# Changing a minibinder against a bacterial DUF4258 domain-containing protein

The target is a bacterial DUF4258 domain-containing protein, or possibly one domain of it: MDYRLTRHAIEGLGERSIPLQLVEMVLADPEQQFEEDGLMVYQSRFEGTQGKTYLLRVFVNTAVSPARVVTVYRTSKLNKYWR

The starting minibinder is: QNYYEDDESLGHLLIDNLAIMMQLAYGKLSPSMKKEFDELANMDRESQIKEVKLMIEEWKKNPKLAFVVKEAKIVLKKLSQ

Here is the predicted structure of the unmutated complex.
């Protein structure tokens, strides 16, 4: 999928210390993908230190070309967001 | 609004990023490598900086780890702020 990050998304990655490479990997081969509130969500799990698992959620406007990554966040609350 | 729903320190999150990058390179961390990352996450900042510098020098010898080294340099910069 051809995509581009918005300035908001790029700035958010820096502020939240989310490596761009994780976003790229989730978009290339997501564990789950589904529609939420008019955006496509691509998400995958990653294991940090001490057995801690994170979910990286990538929100994409796929109604435009190239698609626009609008928001990315990391969470440990898998029960809330994992489908 | 709930983009970071954890109380982890910045240093801990940065080391988690390195552990994740290394897992992407190898698919799975050996038990000894897991222990090293777990210990690194618990070190004080000055110790983390020293260790990440050493890790960069070792990892850069392996082209497979180029993207891990790129992240390690970002981590080092943020730890040093």
């Amino acid at each position: 999928m051809d995509y581009r990050l918005t300035r908001h998304a790029i700035e958010g990655l820096g502020e939240r210390s989310i490596p761009l490479q994780l976003v790229e990997m989730v978009l290339a081969d997501p564990e789950q993908q589904f529609e939420e509130d008019g955006l496509m969500v691509y998400q995958s799990r990653f294991e940090g230190t001490q057995g801690k698992t994170y979910l990286l959620r990538v929100f994409v406007n796929t109604a435009v070309s190239p698609a626009r990554v609008v928001t990315v966040y990391r969470t440990s609350k898998l029960n809330k967001y994992w489908r | 609004q709930n983009y970071y729903e954890d109380d982890e320190s910045l240093g801990h999150l940065l080391i988690d990023n390195l552990a994740i990058m290394m897992q992407l390179a190898y698919g799975k961390l050996s038990p000894s490598m897991k222990k090293e990352f777990d210990e690194l996450a618990n070190m004080d900042r000055e110790s983390q900086i020293k260790e990440v510098k050493l890790m960069i020098e070792e990892w850069k010898k392996n082209p497979k780890l180029a993207f891990v080294v790129k992240e390690a340099k970002i981590v080092l910069k943020k730890l040093s702020q």

All structures and binding effects described here are predicted by computation, and none has been measured at the bench.

## Round 1: Asp6→Ala/Leu10→Lys

The starting design is our template. Its loop residue Asp6 grazes target Tyr54 and Ser76, while Leu10, in helix 1, brushes target Ser17. The thing to know about this pair is that it leaves the predicted interaction about the same, so the template stays. Ala6 has no lasting contact and Lys10 remains marginal, suggesting that neither original side chain contributes much.

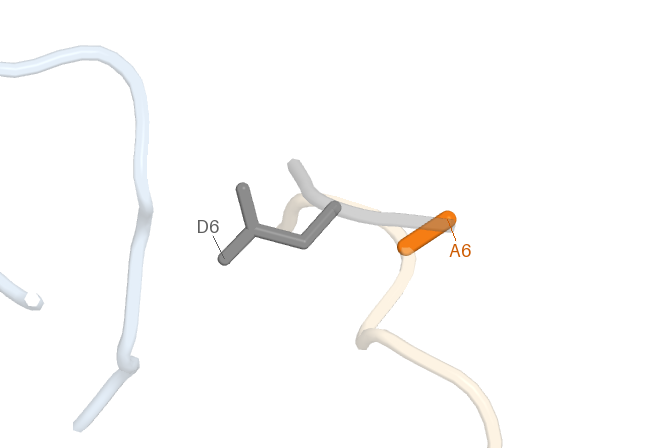
Asp6→Ala, with the old binder laid onto the new pose, the old side chain gray and the new one orange; target residues, blue in close-ups, are too distant to appear here. Dashes in these pictures mark polar contacts in a single prediction; only those that persist from model to model count as bonds in the text.

## Round 2: Ile20→Thr/Glu71→Asp

Ile20, in helix 1, nestles against target Leu22, Phe46 and Glu47, and Glu71, in helix 4, rests on target Pro19. Relative to the template, these changes make a far poorer predicted binder.

Thr20 still meets Leu22 and Phe46 and hydrogen-bonds to target Tyr54 and the Glu47 backbone, while Asp71 only skims target Gln21. Other contacts rearrange, and binder Leu13 and Asp16 lose interactions with Tyr54. A hydroxyl in a greasy patch and a shorter reach toward Pro19 could both be costly.

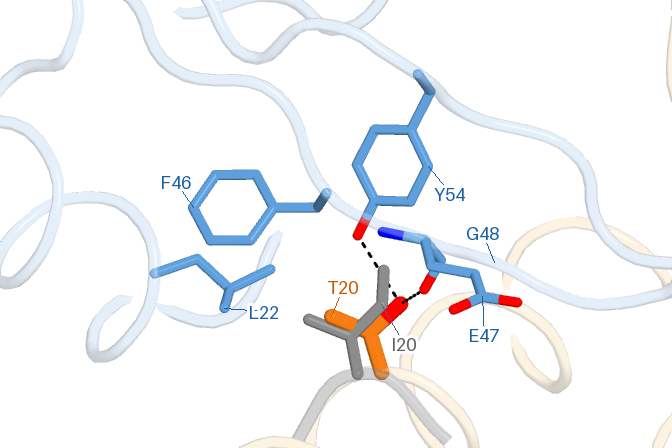
Ile20→Thr among target Leu22, Phe46, Glu47 and Tyr54.

## Round 3: Leu13→Met/Lys78→Asn

Leu13, in helix 1, leans on target Tyr54. Lys78, in helix 4, hydrogen-bonds to target Ser17 and the Gly14 backbone. For this variant, we'd expect weaker binding than the template's. Met13 merely brushes target Arg16 and Arg74, and Asn78 has no steady partner, probably being too short. Either loss could account for the drop.

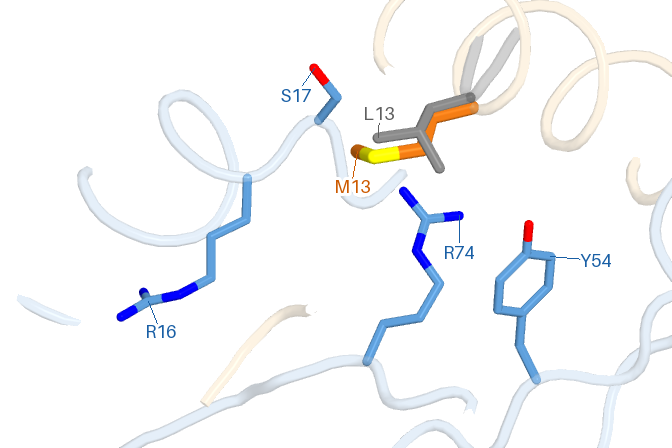
Leu13→Met with target Arg16, Ser17, Tyr54 and Arg74.

## Round 4: Ala19→Val/Lys78→Asn

The same replacement of Lys78, the partner of target Gly14 and Ser17, now accompanies a change at Ala19, which grazes target Thr49 from helix 1. Our model suggests that the pair hinders recognition of the target. Val19 gains contact with target Gly48 and Thr49, but Asn78 again lacks the lysine's hydrogen bonds, making it the likelier culprit.

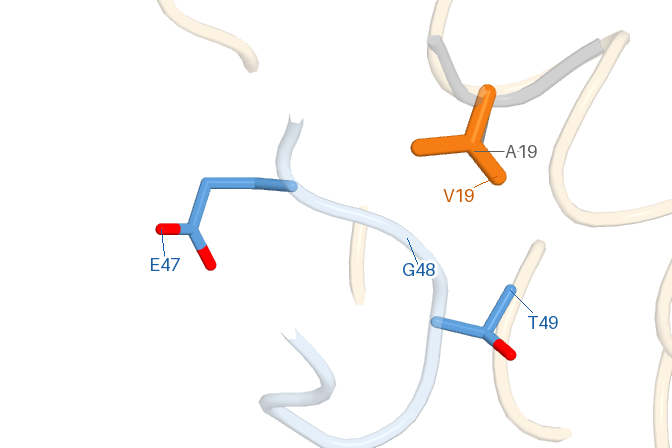
Ala19→Val beside target Glu47, Gly48 and Thr49.

## Round 5: Tyr4→Phe/Asn42→Asp

Loop residue Tyr4 lies against target Arg16 and hydrogen-bonds to its backbone, while Asn42, in helix 2, bonds to target Gln50. Carrying both changes, the binder is essentially unchanged in predicted binding. Asp42 keeps the Gln50 bond, whereas Phe4, without the hydroxyl, scarcely reaches Arg16. That contact appears dispensable.

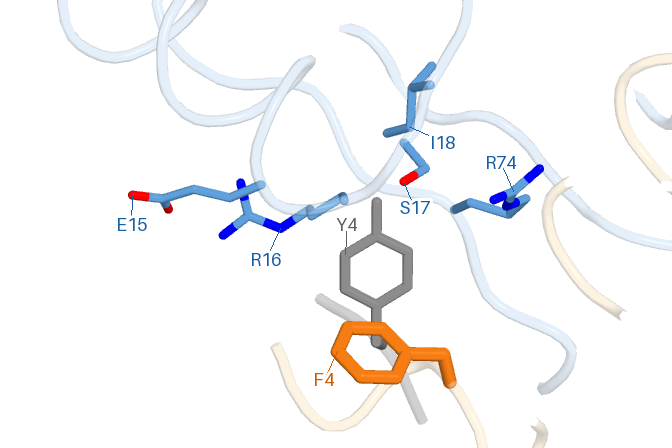
Tyr4→Phe near target Arg16, Ser17 and Arg74.

## Round 6: Glu5→Trp/Asp16→Leu

Loop residue Glu5 touches target Lys77 and hydrogen-bonds to target Tyr81. Asp16, in helix 1, sits against target Gly48 and Tyr54, bonding to Tyr54 and to the side chain and backbone of target Thr49. Versus the template, this variant is predicted to bind far worse.

It cannot be placed reliably, so there are no new contacts to read. Leucine's side chain cannot make the aspartate's hydrogen bonds, a plausible cause, though the bulky tryptophan may contribute.

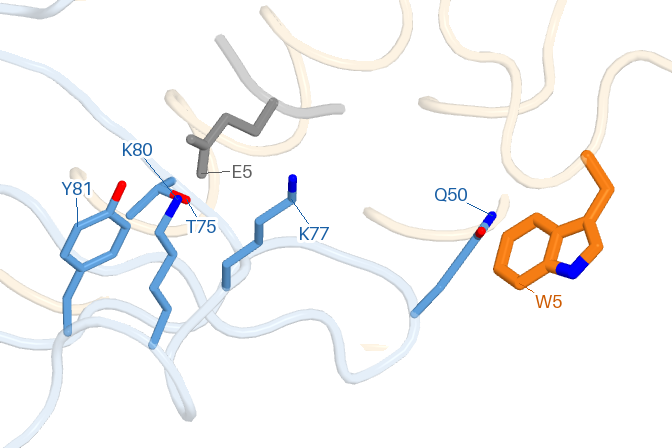
Glu5→Trp, with the variant laid onto the earlier design's pose, near target Lys77, Lys80 and Tyr81.

## Round 7: Asp6→Glu/Glu71→Trp

Binder Asp6 only skims target Tyr54 and Ser76, while Glu71 rests on target Pro19. The thing to know about these changes is that they greatly weaken the modelled interaction. Glu6 finds no steady partner. Trp71 covers target Pro19 and Gln21, but binder Lys78 loses its bond to target Ser17, so the large ring may disturb the seating of helix 4.

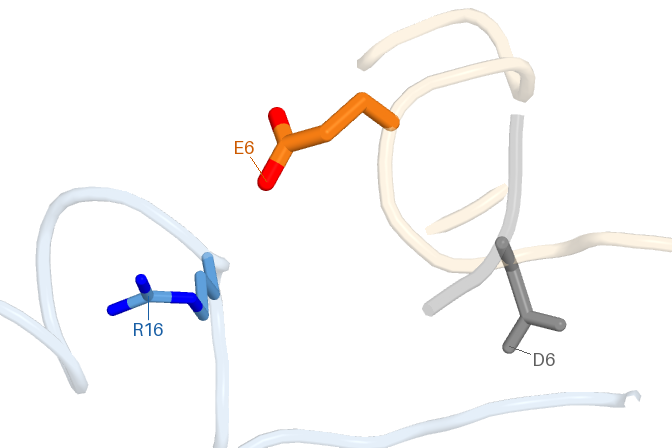
Asp6→Glu near target Arg16, with the old binder laid onto the new pose.

## Round 8: Tyr3→Phe/Asn17→Gln

Loop residue Tyr3 brushes target Arg16 and Tyr73. Asn17, in helix 1, touches target Pro19 and hydrogen-bonds to target Arg74 and the Ser17 backbone. Relative to the template, the pair makes a much poorer predicted binder, with no trustworthy placement on the target. I suspect that glutamine's extra methylene spoils a closely spaced polar bridge, although Phe3 is not ruled out.

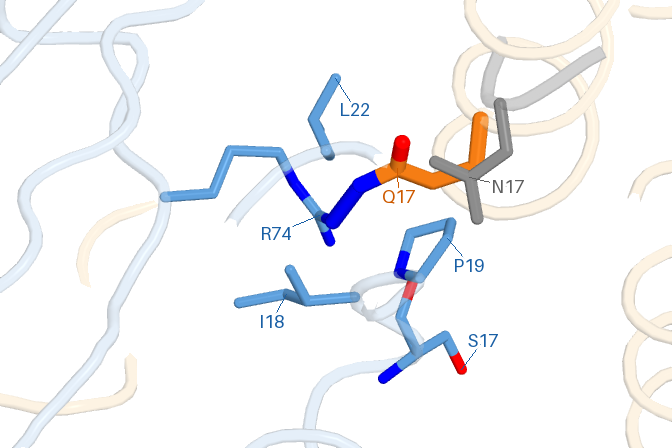
Asn17→Gln with target Ser17, Pro19 and Arg74.

## Round 9: Leu24→Thr/Lys78→Gln

Leu24, in helix 1, meets target Met25, and Lys78 bonds to target Gly14 and Ser17. Here we'd expect binding to be weaker than the template's. Thr24 retains the Met25 contact, but Gln78 only grazes the lysine's partners. Glutamine seems no substitute for a long, charged donor, and the smaller hydrophobic surface of Thr24 may add to the cost.

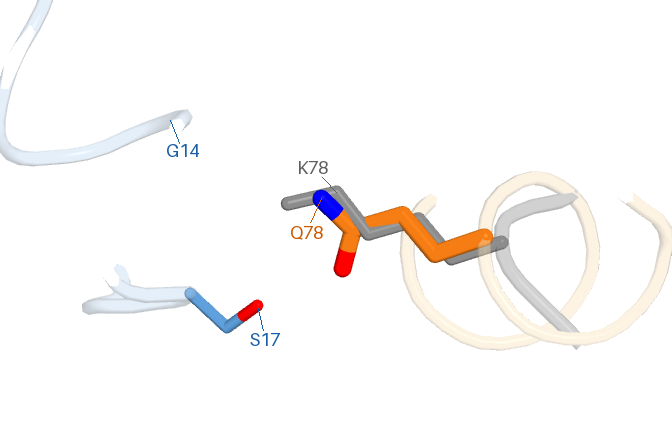
Lys78→Gln beside target Gly14 and Ser17.

## Round 10: Glu8→Asp/Asp16→Ser

Loop residue Glu8 forms a salt bridge with target Lys52, and Asp16 engages target Gly48, Thr49 and Tyr54. Our model suggests that these changes hardly affect recognition.

Ser16 keeps the Gly48 contact and the Thr49 bonds but releases Tyr54. Asp8 picks up Tyr54 while preserving its salt bridge, and binder Asp6 pairs with target Arg74. Set beside the leucine variant, this suggests that hydrogen bonding matters more than charge at position 16, though the loop may be compensating.

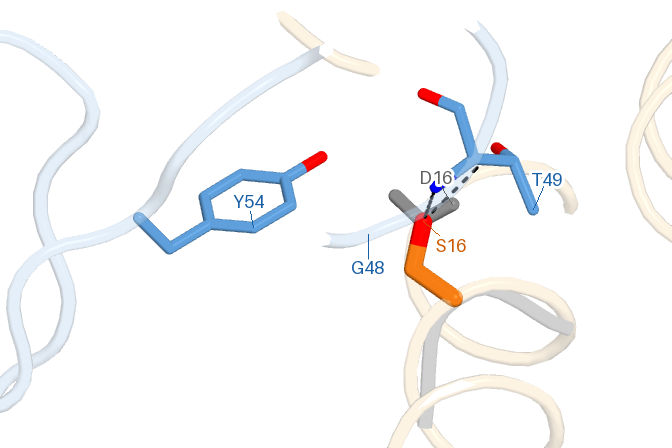
Asp16→Ser against target Gly48, Thr49 and Tyr54.

## Round 11: Glu8→Phe/Glu71→Thr

These binder glutamates contact target Lys52 and Pro19, respectively. Carrying both replacements, the binder is impaired in predicted binding. Phe8 lies along Lys52 without a salt bridge, Thr71 has no lasting contact, and binder Ile20 slips off target Leu22. Either change could be responsible, but none of the variants lacking Glu71 has matched the template.

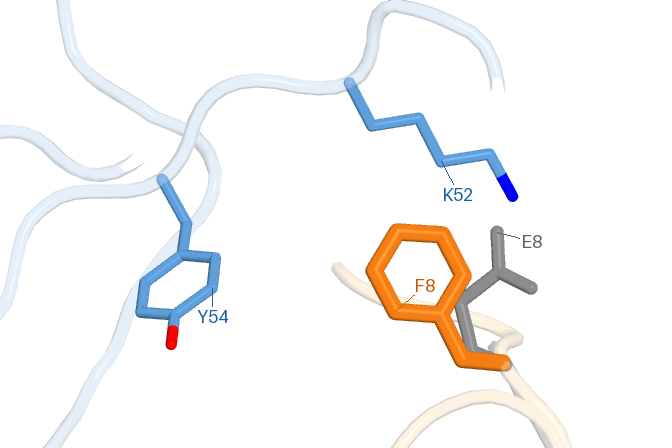
Glu8→Phe with target Lys52 and Tyr54.

## Round 12: Asp6→Trp/Lys78→His

Binder Asp6 sits at the fringe of target Tyr54 and Ser76, and Lys78 holds target Gly14 and Ser17. Versus the template, the variant binds far worse in the model. Trp6 spreads over target Tyr54, Arg74, Thr75 and Ser76, yet His78 disengages, and binder His12 and Leu13 lose target Thr49 and Tyr54, respectively. The tryptophan may displace useful contacts, compounding the loss of the lysine.

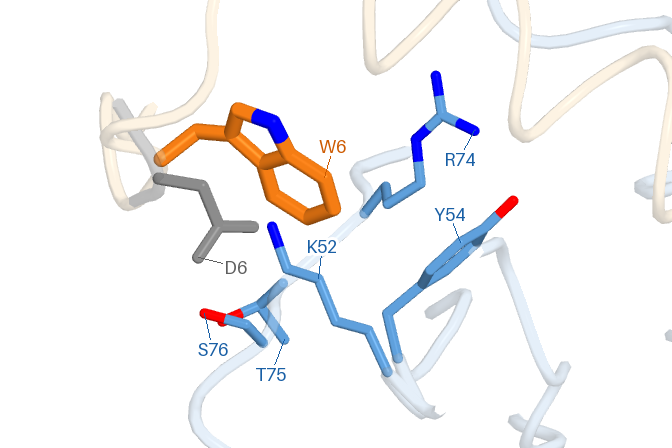
Asp6→Trp among target Tyr54, Arg74, Thr75 and Ser76.

## Round 13: Met21→Lys/Leu24→Phe

On helix 1, Met21 lies against target Pro19 and Leu22, and Leu24 against target Met25. The thing to know about this pair is that it sharply weakens the predicted interaction.

Lys21 bonds to the target Ser17 backbone, and Phe24 spans target Pro19, Gln21, Leu22 and Met25. The binder shifts, gaining loop contacts while its His12 loses target Thr49 and its Leu13 and Asp16 stop packing against target Tyr54. Added charge and bulk at this hydrophobic patch probably lever the helix out of position.

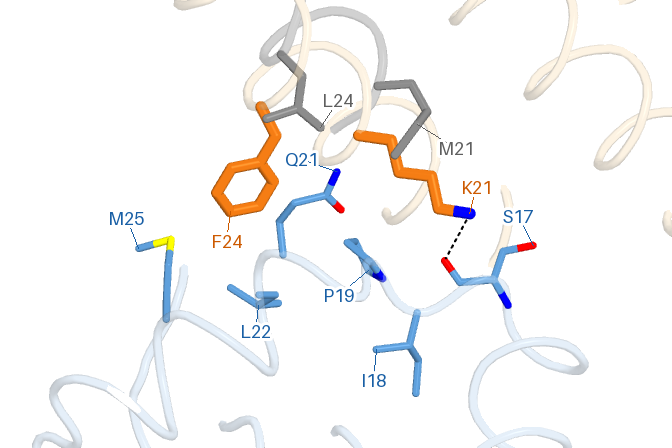
Met21→Lys/Leu24→Phe near target Ser17, Pro19, Leu22 and Met25, with the old binder laid onto the new pose.

## Round 14: Glu5→Asp/Lys34→Gln

Binder Glu5 contacts target Lys77 and Tyr81, whereas Lys34, in helix 2, has no regular partner. For this variant, we'd expect binding on par with the template's. Asp5 keeps Lys77 but drops the Tyr81 hydrogen bond. Gln34 skims target Gly48 through Gln50, and binder Asp38 gains contact with target Thr49. The lost bond is presumably minor or offset.

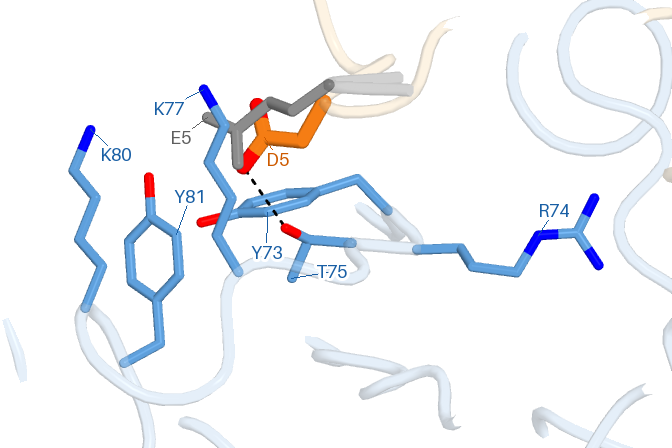
Glu5→Asp near target Lys77, Lys80 and Tyr81.

## Round 15: Ala19→Arg

Binder Ala19 makes only glancing contact with target Thr49. Our model suggests that arginine here leaves recognition much as it was, so the starting design remains the template. Arg19 stretches along target Glu47, Gly48 and Thr49, adding backbone hydrogen bonds and a salt bridge to Glu47. These contacts do not explain the flat result; desolvating and ordering the arginine may cancel their benefit.

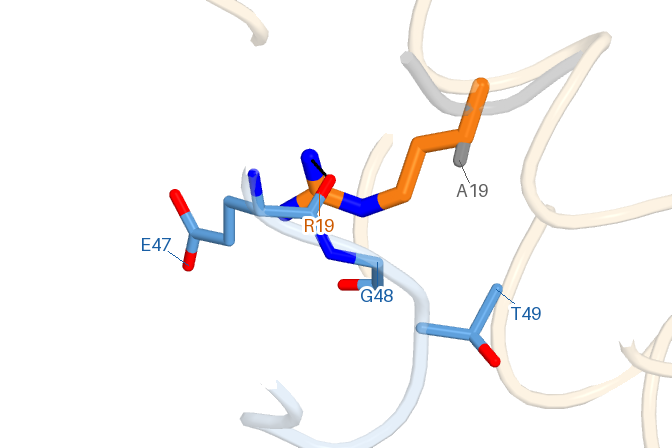
Ala19→Arg alongside target Glu47, Gly48 and Thr49.

## Round 16: Phe67→Lys

Phe67, in helix 4, just brushes target Gln21. Carrying lysine instead, the binder is improved in predicted binding and becomes the new template. Lys67 settles against Gln21, although binder Met21 loses contact with target Leu22. This change stands alone and so earns the credit. A flexible side chain with a charged tip may suit this polar edge better than an aromatic ring.

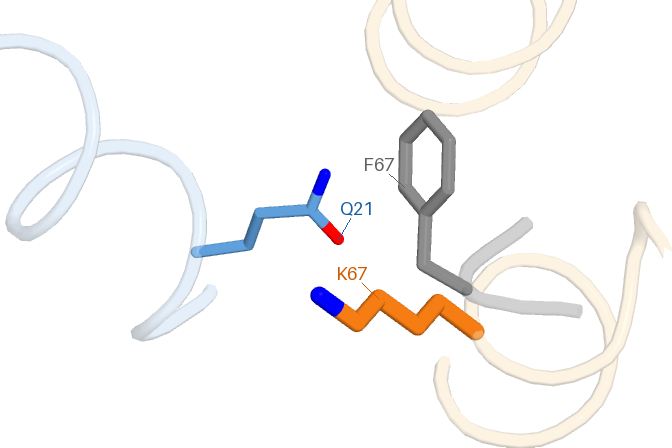
Phe67→Lys beside target Gln21.

## Round 17: Phe37→Ala/Asp38→Asn

In helix 2, Phe37 grazes target Thr49, while Asp38 rests against target Gln50 and hydrogen-bonds with it. Relative to the new template, the pair makes a roughly equivalent predicted binder and is not kept. Ala37 still grazes Thr49. Asn38 retains the packing and the bond to Gln50's backbone, losing the one from its own backbone. Neither the ring nor the charge looks essential.

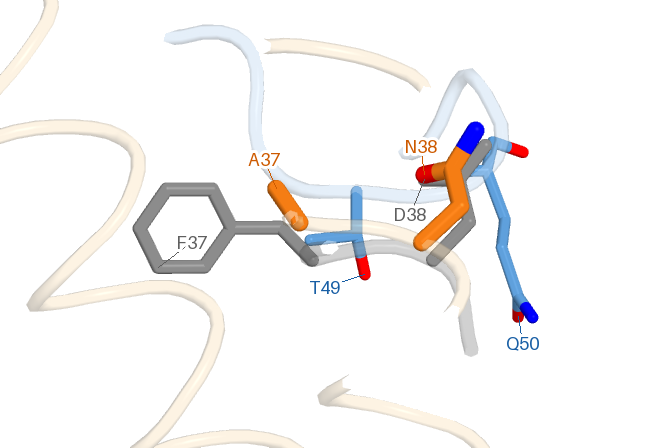
Phe37→Ala/Asp38→Asn with target Thr49 and Gln50.

## Round 18: His12→Arg/Ala19→Tyr

Both helix 1 residues face target Thr49, His12 through a hydrogen bond and Ala19 with a light touch. Versus the template, this variant is predicted to bind better, and both changes carry forward.

Arg12 bonds to Thr49's backbone as well as its side chain. Tyr19 lies across target Glu47, Gly48 and Thr49, as binder Ile20 gives up Glu47 and Gly48. A fuller grip on this strand probably helps, though we cannot divide the credit.

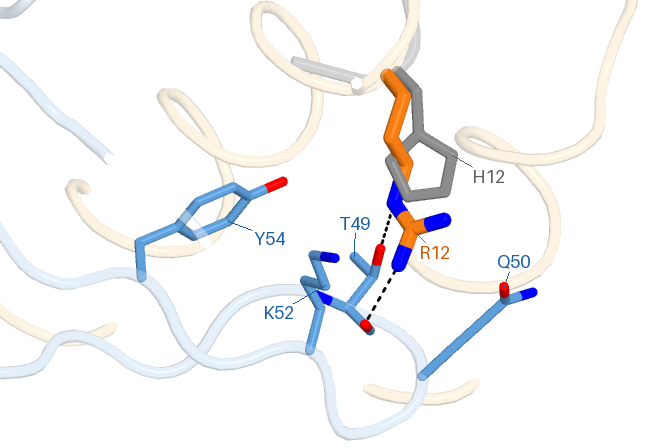
His12→Arg with target Thr49, Gln50, Lys52 and Tyr54.

## Round 19: Gly11→Asp/Ala41→Val

Gly11, in helix 1, has no steady target contact, and Ala41, in helix 2, sits against target Thr49. For this variant, we'd expect stronger binding than the template's, and it takes over that role.

Asp11 also stays clear of the target, and Val41 only skims target Thr49 and Gln50. Binder Met21 gains contact with target Pro19, while binder Asp16 loses packing against Thr49 and Asn42 its Gln50 bond. The contacts do not explain the gain. Replacing a flexible glycine might steady the start of helix 1, but that is conjecture.

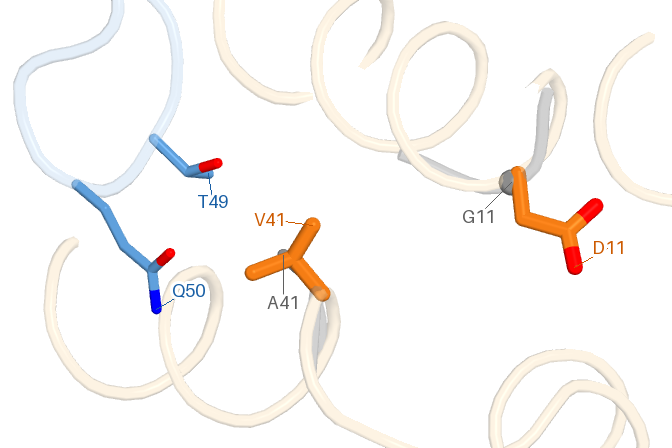
Gly11→Asp/Ala41→Val with target Thr49 and Gln50.

## The final design and what the target wants

The best design carries Gly11→Asp/His12→Arg/Ala19→Tyr/Ala41→Val/Phe67→Lys. It is predicted to bind far better than the start, with a confidently modelled interface.

Its sequence is: QNYYEDDESLDRLLIDNLYIMMQLAYGKLSPSMKKEFDELVNMDRESQIKEVKLMIEEWKKNPKLAKVVKEAKIVLKKLSQ

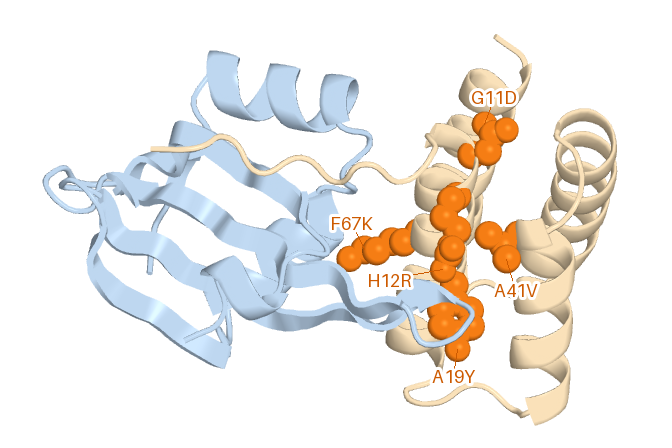
The final complex, with the target pale blue, the binder pale orange and side chains that differ from the start as orange spheres.

The predictions favor an interface carried by binder helix 1. Along the target's Glu47 to Thr49 strand, they favor Arg12 together with Tyr19, and a small hydrogen-bonding residue at 16: aspartate, or serine when accompanied by Asp8. Binder Gln23 also bonds to this strand, though its importance is untested. They favor keeping binder Asn17 between target Ser17 and Arg74, Leu13 against target Tyr54, and moderately sized hydrophobic residues at 20, 21 and 24 over the target patch of Pro19, Leu22, Met25 and Phe46.

On helix 4, the preferred side chains are long and charged: Lys67, Glu71 against target Pro19, and Lys78 reaching target Gly14 and Ser17. Lys67 is the only improvement isolated by a single change, yet it is not among the final design's steady contacts, so its benefit may be indirect. Most other preferences rest on paired changes and are less certain.

The binder's N-terminal loop and helix 2 tolerate several modest changes. The predictions disfavor designs that replace Lys78 or Glu71, lengthen Asn17, remove hydrogen bonding at 16, or put polar residues on the hydrophobic patch. They also caution against adding bulk merely to gain contact, since the variants with Trp6, Trp71 or Phe24 all touch more of the target at that position, lose contacts elsewhere and are predicted to bind far worse.